Designing a minibinder against an HTH merR-type domain-containing protein

The target is an HTH merR-type domain-containing protein from Alphaproteobacteria, or possibly one domain of it. Its site combines a largely hydrophobic strand, neighboring loops and an acidic helix end.

Target sequence: MQVVGSADARAIAGLSHNRLREWTGRRGLVEPDIPASGKGTQARFSWRTLLMLRLAKSLQDDLGVELFAHKQNLRSIQKALQGETVRALWDKAAVLSLTHGASLVQETDLMALSQHATIVIALQPHLREIVTDLGAAEPTMQLPLFPVSSIR

Starting binder, 76 residues: MKPSREEVIEAIRELLKEFNEYRGKLAVIIAKAPDISKLSDKTLRELLRIVLNAAKKAGLETSSAYRIGEEYLRSR

The predicted pose of the binder on its target:
């Protein structure tokens, strides 16, 4: 499992040191893949966890959502990401209802969304940035140069 | 001059319509909520704050719908 440390996680997710610490601490919104284990160790983050950090940042910075009020919804999305691949998520969106929970939904199904007030965040733009940045950090792991839509 | 709840609901619907047409730039989509009229005031105000923030990022600050929303948030 490819993981990165806190400095790379901050750069990829666009977070300050303090925000990353706050969001991934004991009261945190997002669990690191490998927690810091004490003296001189840093938490480690997979691409799925980096995606969660980017989603949380978008909710807070773009939409002004109070993230702690939606902690359970963020945990539900993080749980739904387990076992998923970048390819499987490419055409999905995270869907967060203000009243009814959160899930991952195919983008083609967004027109059939529930009758509740709902925030929708497409995953592909975030996945593109994460894959690009992880490819730069780990040169031996690269994705095809062609668009994902050319891979069935 | 305080907007009515009905005026704010219509402003939210107008902003959501324009935001959904502008979607691709923010990578964020707020789906229409046909039951907005049945939300508690607390949830309506949360939705309104979110919609106004998204509309501001999309450059819709000068619209009349945006101003109606702002006035409602100030009025409690």
């Amino acid at each position: 499992m490819q993981v990165v440390g806190s400095a790379d996680a901050r750069a990829i997710a666009g977070l300050s040191h303090n925000r990353l610490r706050e969001w991934t601490g004991r009261r945190g919104l997002v669990e690191p893949d490998i927690p810091a284990s004490g003296k001189g160790t840093q938490a480690r983050f997979s691409w799925r966890t980096l995606l969660m950090l980017r989603l949380a940042k978008s909710l807070q910075d773009d939409l002004g959502v109070e993230l702690f009020a939606h902690k359970q919804n963020l945990r539900s999305i993080q749980k739904a990401l387990q076992g998923e691949t970048v390819r499987a998520l490419w055409d999905k969106a995270a869907v967060l209802s203000l009243t009814h929970g959160a899930s991952l939904v195919q983008e083609t199904d967004l027109m059939a969304l529930s009758q509740h007030a709902t925030i929708v965040i497409a995953l592909q733009p975030h996945l593109r940035e994460i894959v690009t940045d992880l490819g730069a950090a780990e040169p031996t792991m690269q994705l095809p140069l062609f668009p994902v839509s050319s891979i069935r | 001059m305080k907007p009515s709840r009905e005026e704010v609901i219509e402003a939210i619907r107008e902003l959501l319509k324009e935001f959904n047409e502008y979607r691709g730039k923010l990578a964020v989509i707020i789906a229409k909520a046909p039951d907005i009229s049945k939300l508690s005031d607390k949830t309506l105000r949360e939705l309104l704050r979110i919609v106004l923030n998204a509309a501001k990022k999309a450059g819709l600050e000068t619209s009349s719908a945006y101003r109606i929303g702002e006035e409602y948030l100030r009025s409690r």

Every structure and binding effect described here comes from computation, not measurement.

At the start, the binder pairs its backbone with target Thr118 and Val120 and lays its third helix against target Asp62, Leu63 and Leu98. Each trial changes binder residues in the parent, the best design so far, and only an improvement replaces that parent.

Does changing Asp35 to Glu and Leu47 to Ala confer improved recognition of the target? No; predicted recognition is about the same. Glu35 keeps contact with target His116 but loses the hydrogen bond to it and the contact with Gln115. Ala47 only grazes target Leu98, where leucine met both Leu98 and Ala117. The contacts do not explain why these losses are tolerated.

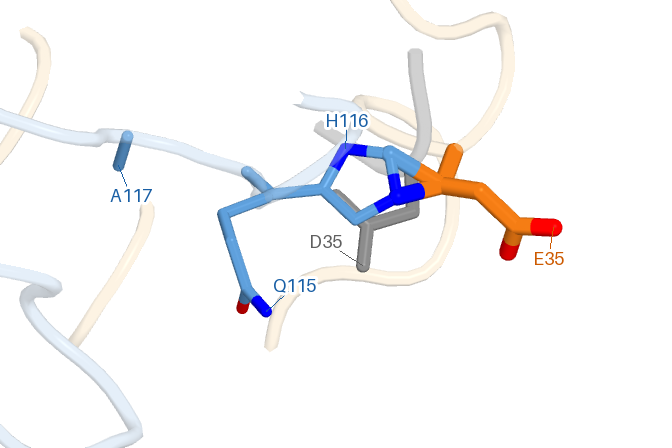
Asp35 to Glu, with the old side chain gray, the new one orange, and target Gln115, His116 and Ala117 blue. In every panel, a dashed line is a polar contact in that particular model; the text goes by what most predictions agree on, which may be fewer bonds.

Could Ala27 to Arg, Ala31 to Ser, Ala33 to Thr and Asn53 to Leu give the binder a tighter hold? No, the modelled hold stays similar. The binder shifts, with Arg27 bonding backbone to backbone with target Val120 and Ser31 bonding to His116 instead of Thr118. Thr33 leaves target Ala117, and Leu53 loses the hydrogen bond to target Leu63. Gains and losses may cancel.

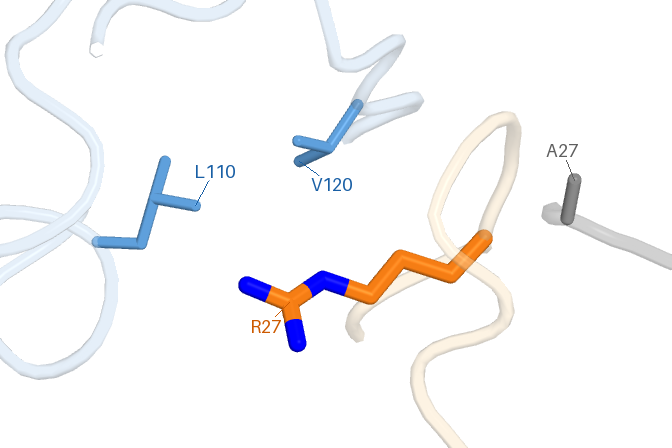
Ala27 to Arg near target Leu110 and Val120, with the old binder overlaid on the new pose.

Do Val28 to Ile and Asn53 to His cost us anything in binding? No, they bring a large predicted gain, and both are kept. Ile28 retains target Leu63 and adds a backbone bond to Val120. In the third helix, His53 bonds to the backbone of target Asp61 instead of Leu63 and lies against Asp62, Leu63 and Gly64. Its broader ring plausibly covers this helix end better, though either change could carry the gain.

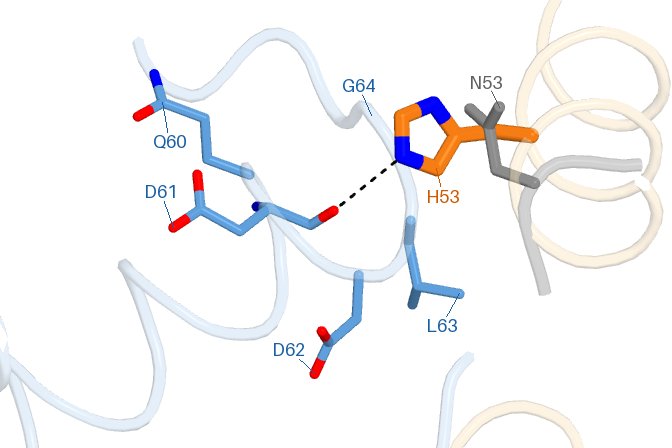
Asn53 to His beside target Gln60 through Gly64.

Do Pro34 to Gln, Glu46 to Gln and Leu47 to Phe impair binding? Yes, predicted binding is impaired. Neutral Gln46 loses glutamate's hydrogen bond to target His70, a possible cause. Phe47 meets target Leu98 and Ala117 as leucine did, and position 34 makes no lasting contact either way.

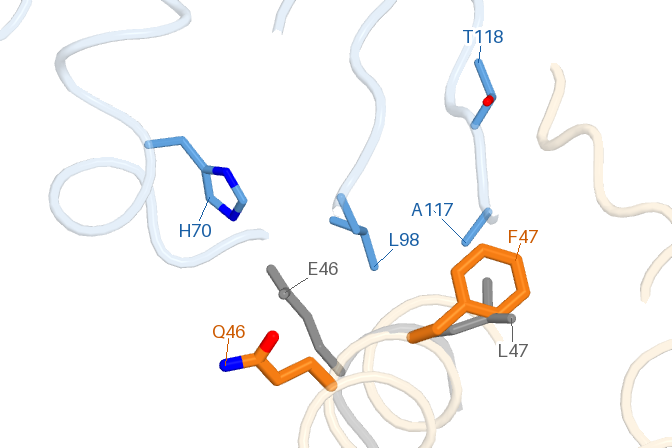
Leu47 to Phe and Glu46 to Gln near target His70, Leu98 and Ala117.

Do Ile28 to Tyr, Ala31 to Trp, Ile50 to Trp and Ala54 to Phe improve recognition? No, predicted recognition worsens greatly. The binder cannot be placed reliably, so its new contacts are unknown. In the parent, Ile28 and Ile50 both rest against target Leu63, and large aromatic rings may overcrowd that area.

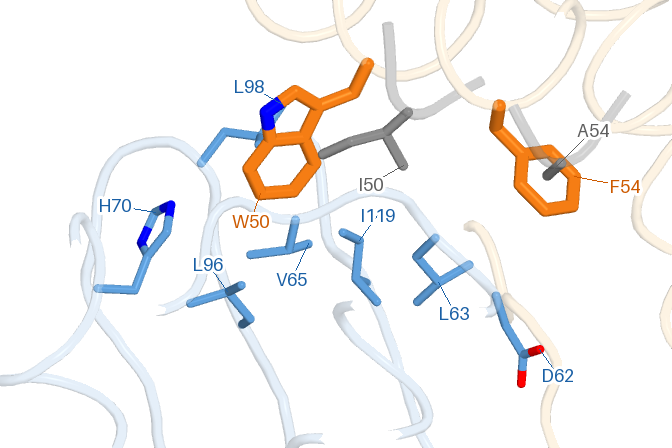
Ile50 to Trp and Ala54 to Phe, with target Asp62, Leu63, Val65 and Leu98.

Could His53 to Gly and Lys57 to Arg tighten the hold? No, the computed hold is far looser. Glycine gives up all of histidine's contacts and may also destabilize the helix. Arg57 still touches target Asp62 but lacks lysine's salt bridge, despite having the same charge.

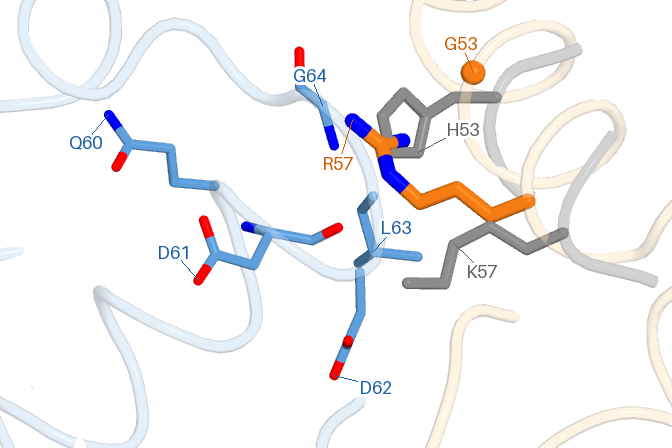
Lys57 to Arg and His53 to Gly beside target Gln60 through Gly64.

Do Ala27 to Ile, Ile30 to Phe and Lys32 to Ser cost any binding? No, predicted binding improves, and all three enter the parent. On the binder's strand, Ile27 reaches target Asp62 and Leu63, where alanine only brushed Val120 and Ile121. Phe30 keeps target Val120 and adds Leu113 and a backbone bond to Thr118, while position 32 stays peripheral. The larger hydrophobic side chains may seat the strand better.

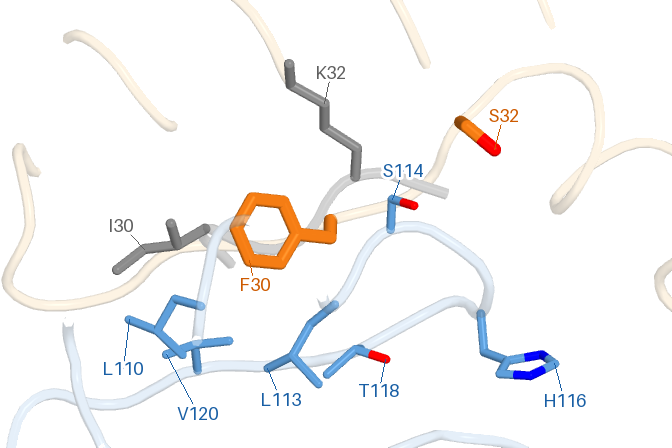
Ile30 to Phe and Lys32 to Ser near target Leu113, Ser114, Thr118 and Val120, with the old binder overlaid on the new pose.

Do Leu26 to Gln and Leu44 to Phe impair binding? No, they improve modelled binding and are carried forward. Like leucine, Gln26 bonds through its backbone to target Ala122 and touches Pro125, while position 44 stays off the interface. These unchanged contacts leave the gain unexplained.

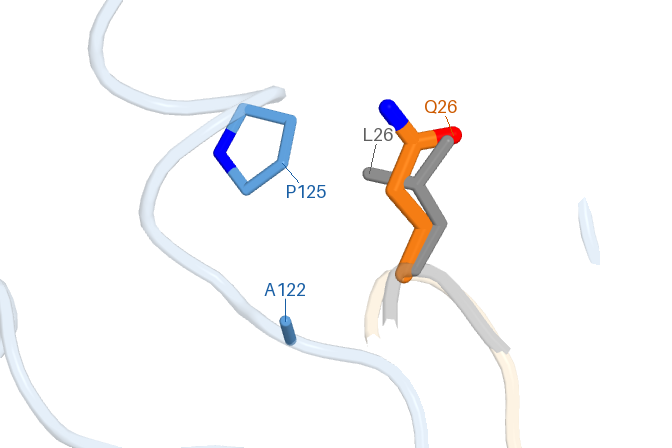
Leu26 to Gln beside target Ala122 and Pro125.

Do Gln26 to Leu and His53 to Asn confer better recognition? No, predicted recognition worsens. Position 26 keeps its contacts, but Asn53 engages only target Leu63, where histidine spanned Asp61 through Gly64. This fits a preference for histidine, although the two reversals are not separated.

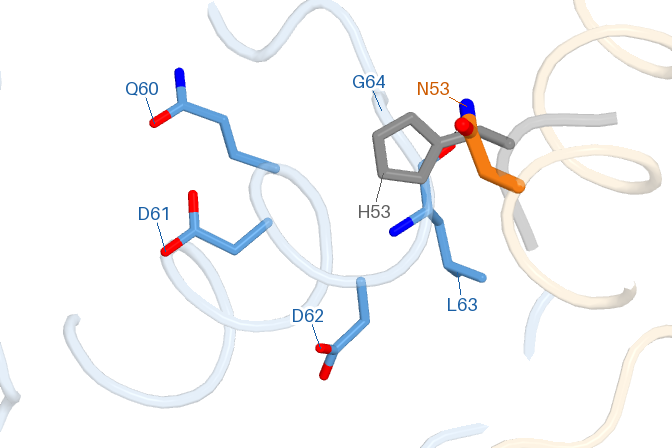
His53 to Asn beside target Gln60 through Gly64.

Could Ile27 to Tyr and Asp35 to Tyr give a tighter hold? No, a much looser hold is predicted. Tyr27 trades target Leu63 for Ile121. In the second helix, Tyr35 keeps target Gln115 but loses both the contact with His116 and the bond to its backbone. The rings may be too bulky for one or both places.

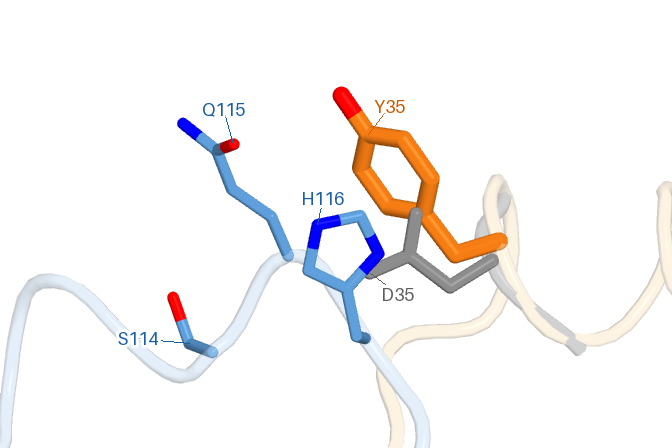
Asp35 to Tyr near target Ser114, Gln115 and His116.

Is there a cost in changing Ile29 to Thr and Thr43 to Val? Yes, much predicted binding is lost. Thr29 engages target Thr118 and Val120 more closely than isoleucine did, and Val43 moves from target Leu98 to Thr99. However, binder Gln26 loses target Ala122 and Pro125, and binder Ile27 loses target Asp62. The strand's new contacts may come at the expense of more useful ones.

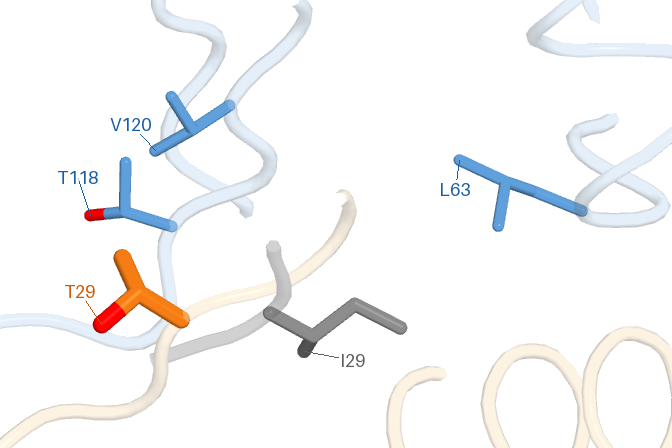
Ile29 to Thr near target Leu63, Thr118 and Val120.

Do Ile27 to Leu, Ala31 to Met and Asp35 to Lys impair binding? Yes, computed binding is weaker. Leu27 adds target Ile121 to isoleucine's contacts, and Met31 remains marginal. Lys35 reverses the charge, leaves target Gln115 and bonds to the backbone of Ser114 instead of His116, which may suit this loop less well.

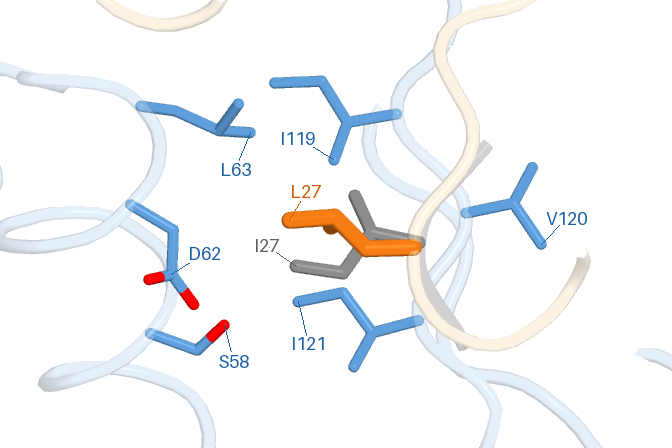
Ile27 to Leu among target Asp62, Leu63 and Ile121.

Do Phe19 to Met, Asp35 to Thr, Leu39 to Tyr and Ile50 to Ser improve recognition? No, predicted recognition is far worse. Small, polar Ser50 bonds to the backbone of target Leu63 but abandons the hydrophobic patch of Val65, Leu98 and Ile119, a likely penalty. Met19 also loses target Leu63, and Thr35 loses target His116. Tyr39's closer contact with target Thr99 and Ala117 apparently cannot compensate.

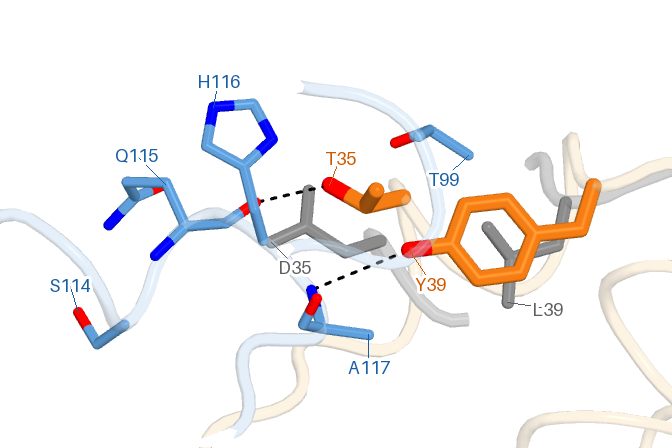
Asp35 to Thr and Leu39 to Tyr near target Thr99, Gln115, His116 and Ala117.

Could Gln26 to Arg and Ala54 to Glu strengthen the hold? No, the modelled hold is far looser. Arg26 keeps glutamine's contacts. Glu54 presses against target Leu63, which alanine only skimmed, and its charge may repel nearby Asp62. Binder Arg23, Ile50 and His53 also lose their links to target Asp62, Leu98 and Asp61, respectively.

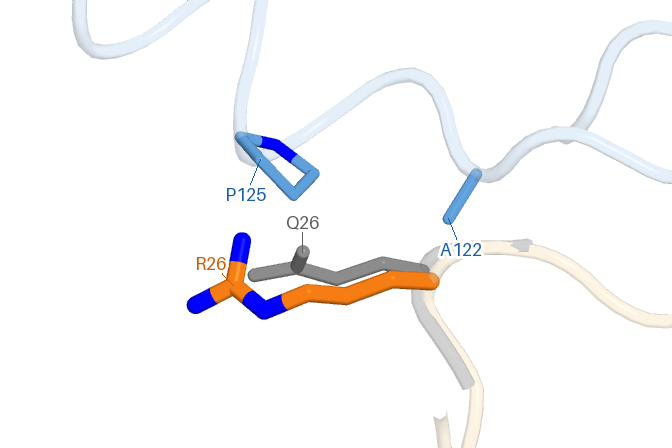
Gln26 to Arg beside target Ala122 and Pro125.

Do Arg23 to Ala and Lys25 to Leu cost us anything? No clear cost; predicted binding holds, and the parent stays. Ala23 loses the salt bridge to target Asp62, but binder Lys57 forms one, perhaps compensating. Position 25 only grazes target Ala122 either way.

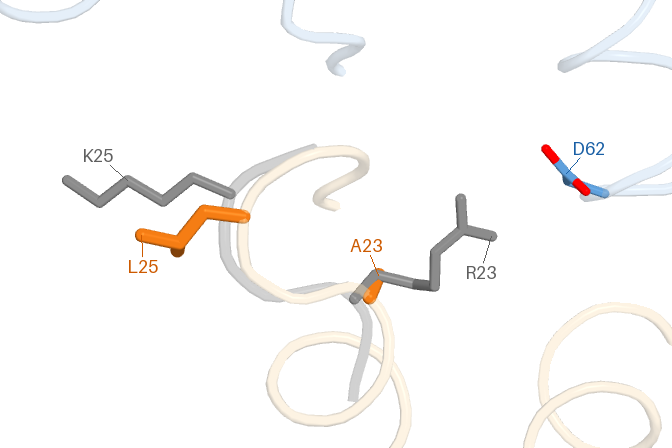
Arg23 to Ala and Lys25 to Leu, with target Asp62.

Do Leu16 to Ile, Arg23 to Met, Gln26 to Lys and Lys38 to Arg impair binding? No, they improve predicted binding, and all are kept. Met23 gives up the salt bridge to target Asp62, and Lys26 keeps the backbone bond to target Ala122 but leaves Pro125. Positions 16 and 38 remain off the interface, so the contacts do not account for the gain.

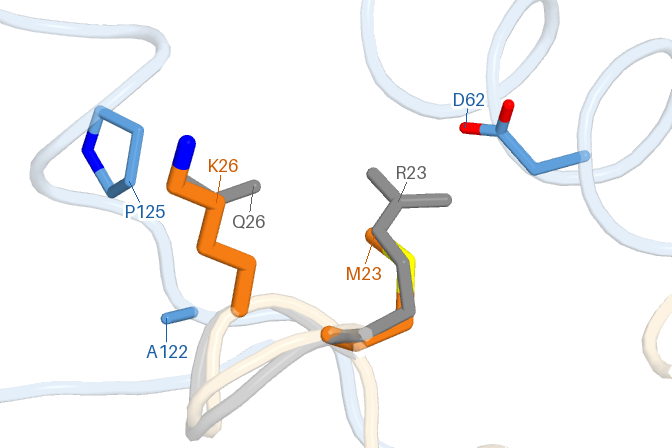
Gln26 to Lys and Arg23 to Met, with target Asp62, Ala122 and Pro125.

This design is the best overall, predicted to bind far better than the start: MKPSREEVIEAIRELIKEFNEYMGKKIIIFASAPDISRLSDKTFRELLRIVLHAAKKAGLETSSAYRIGEEYLRSR

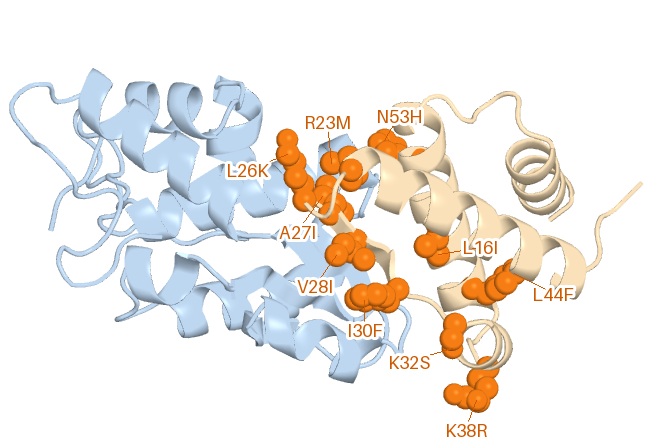
The final complex, with the target pale blue, the binder pale orange and side chains that differ from the start as orange spheres.

The predictions favor a binder that pairs its backbone with the target's strand, with positions 26, 28 and 30 bonding to target Ala122, Val120 and Thr118. Position 26 makes its bond with varied side chains, while the favored strand carries hydrophobic Ile27, Ile28, Ile29 and Phe30. Binder Phe19, Ile27 and Ile50 surround target Leu63, and Ile50 also covers target Val65, Leu98 and Ile119. Around this center, the favored polar residues are His53 at the target's helix end, Lys57 at target Asp62, Glu46 at target His70 and Asp35 at target His116.

Because the changes come in groups, each preference is an inference. With that caution, the predictions favor avoiding several added aromatic rings near target Leu63 and, on the binder, small polar residues at 29 or 50, glycine at 53, an acid at 54, and tyrosines at 27 and 35.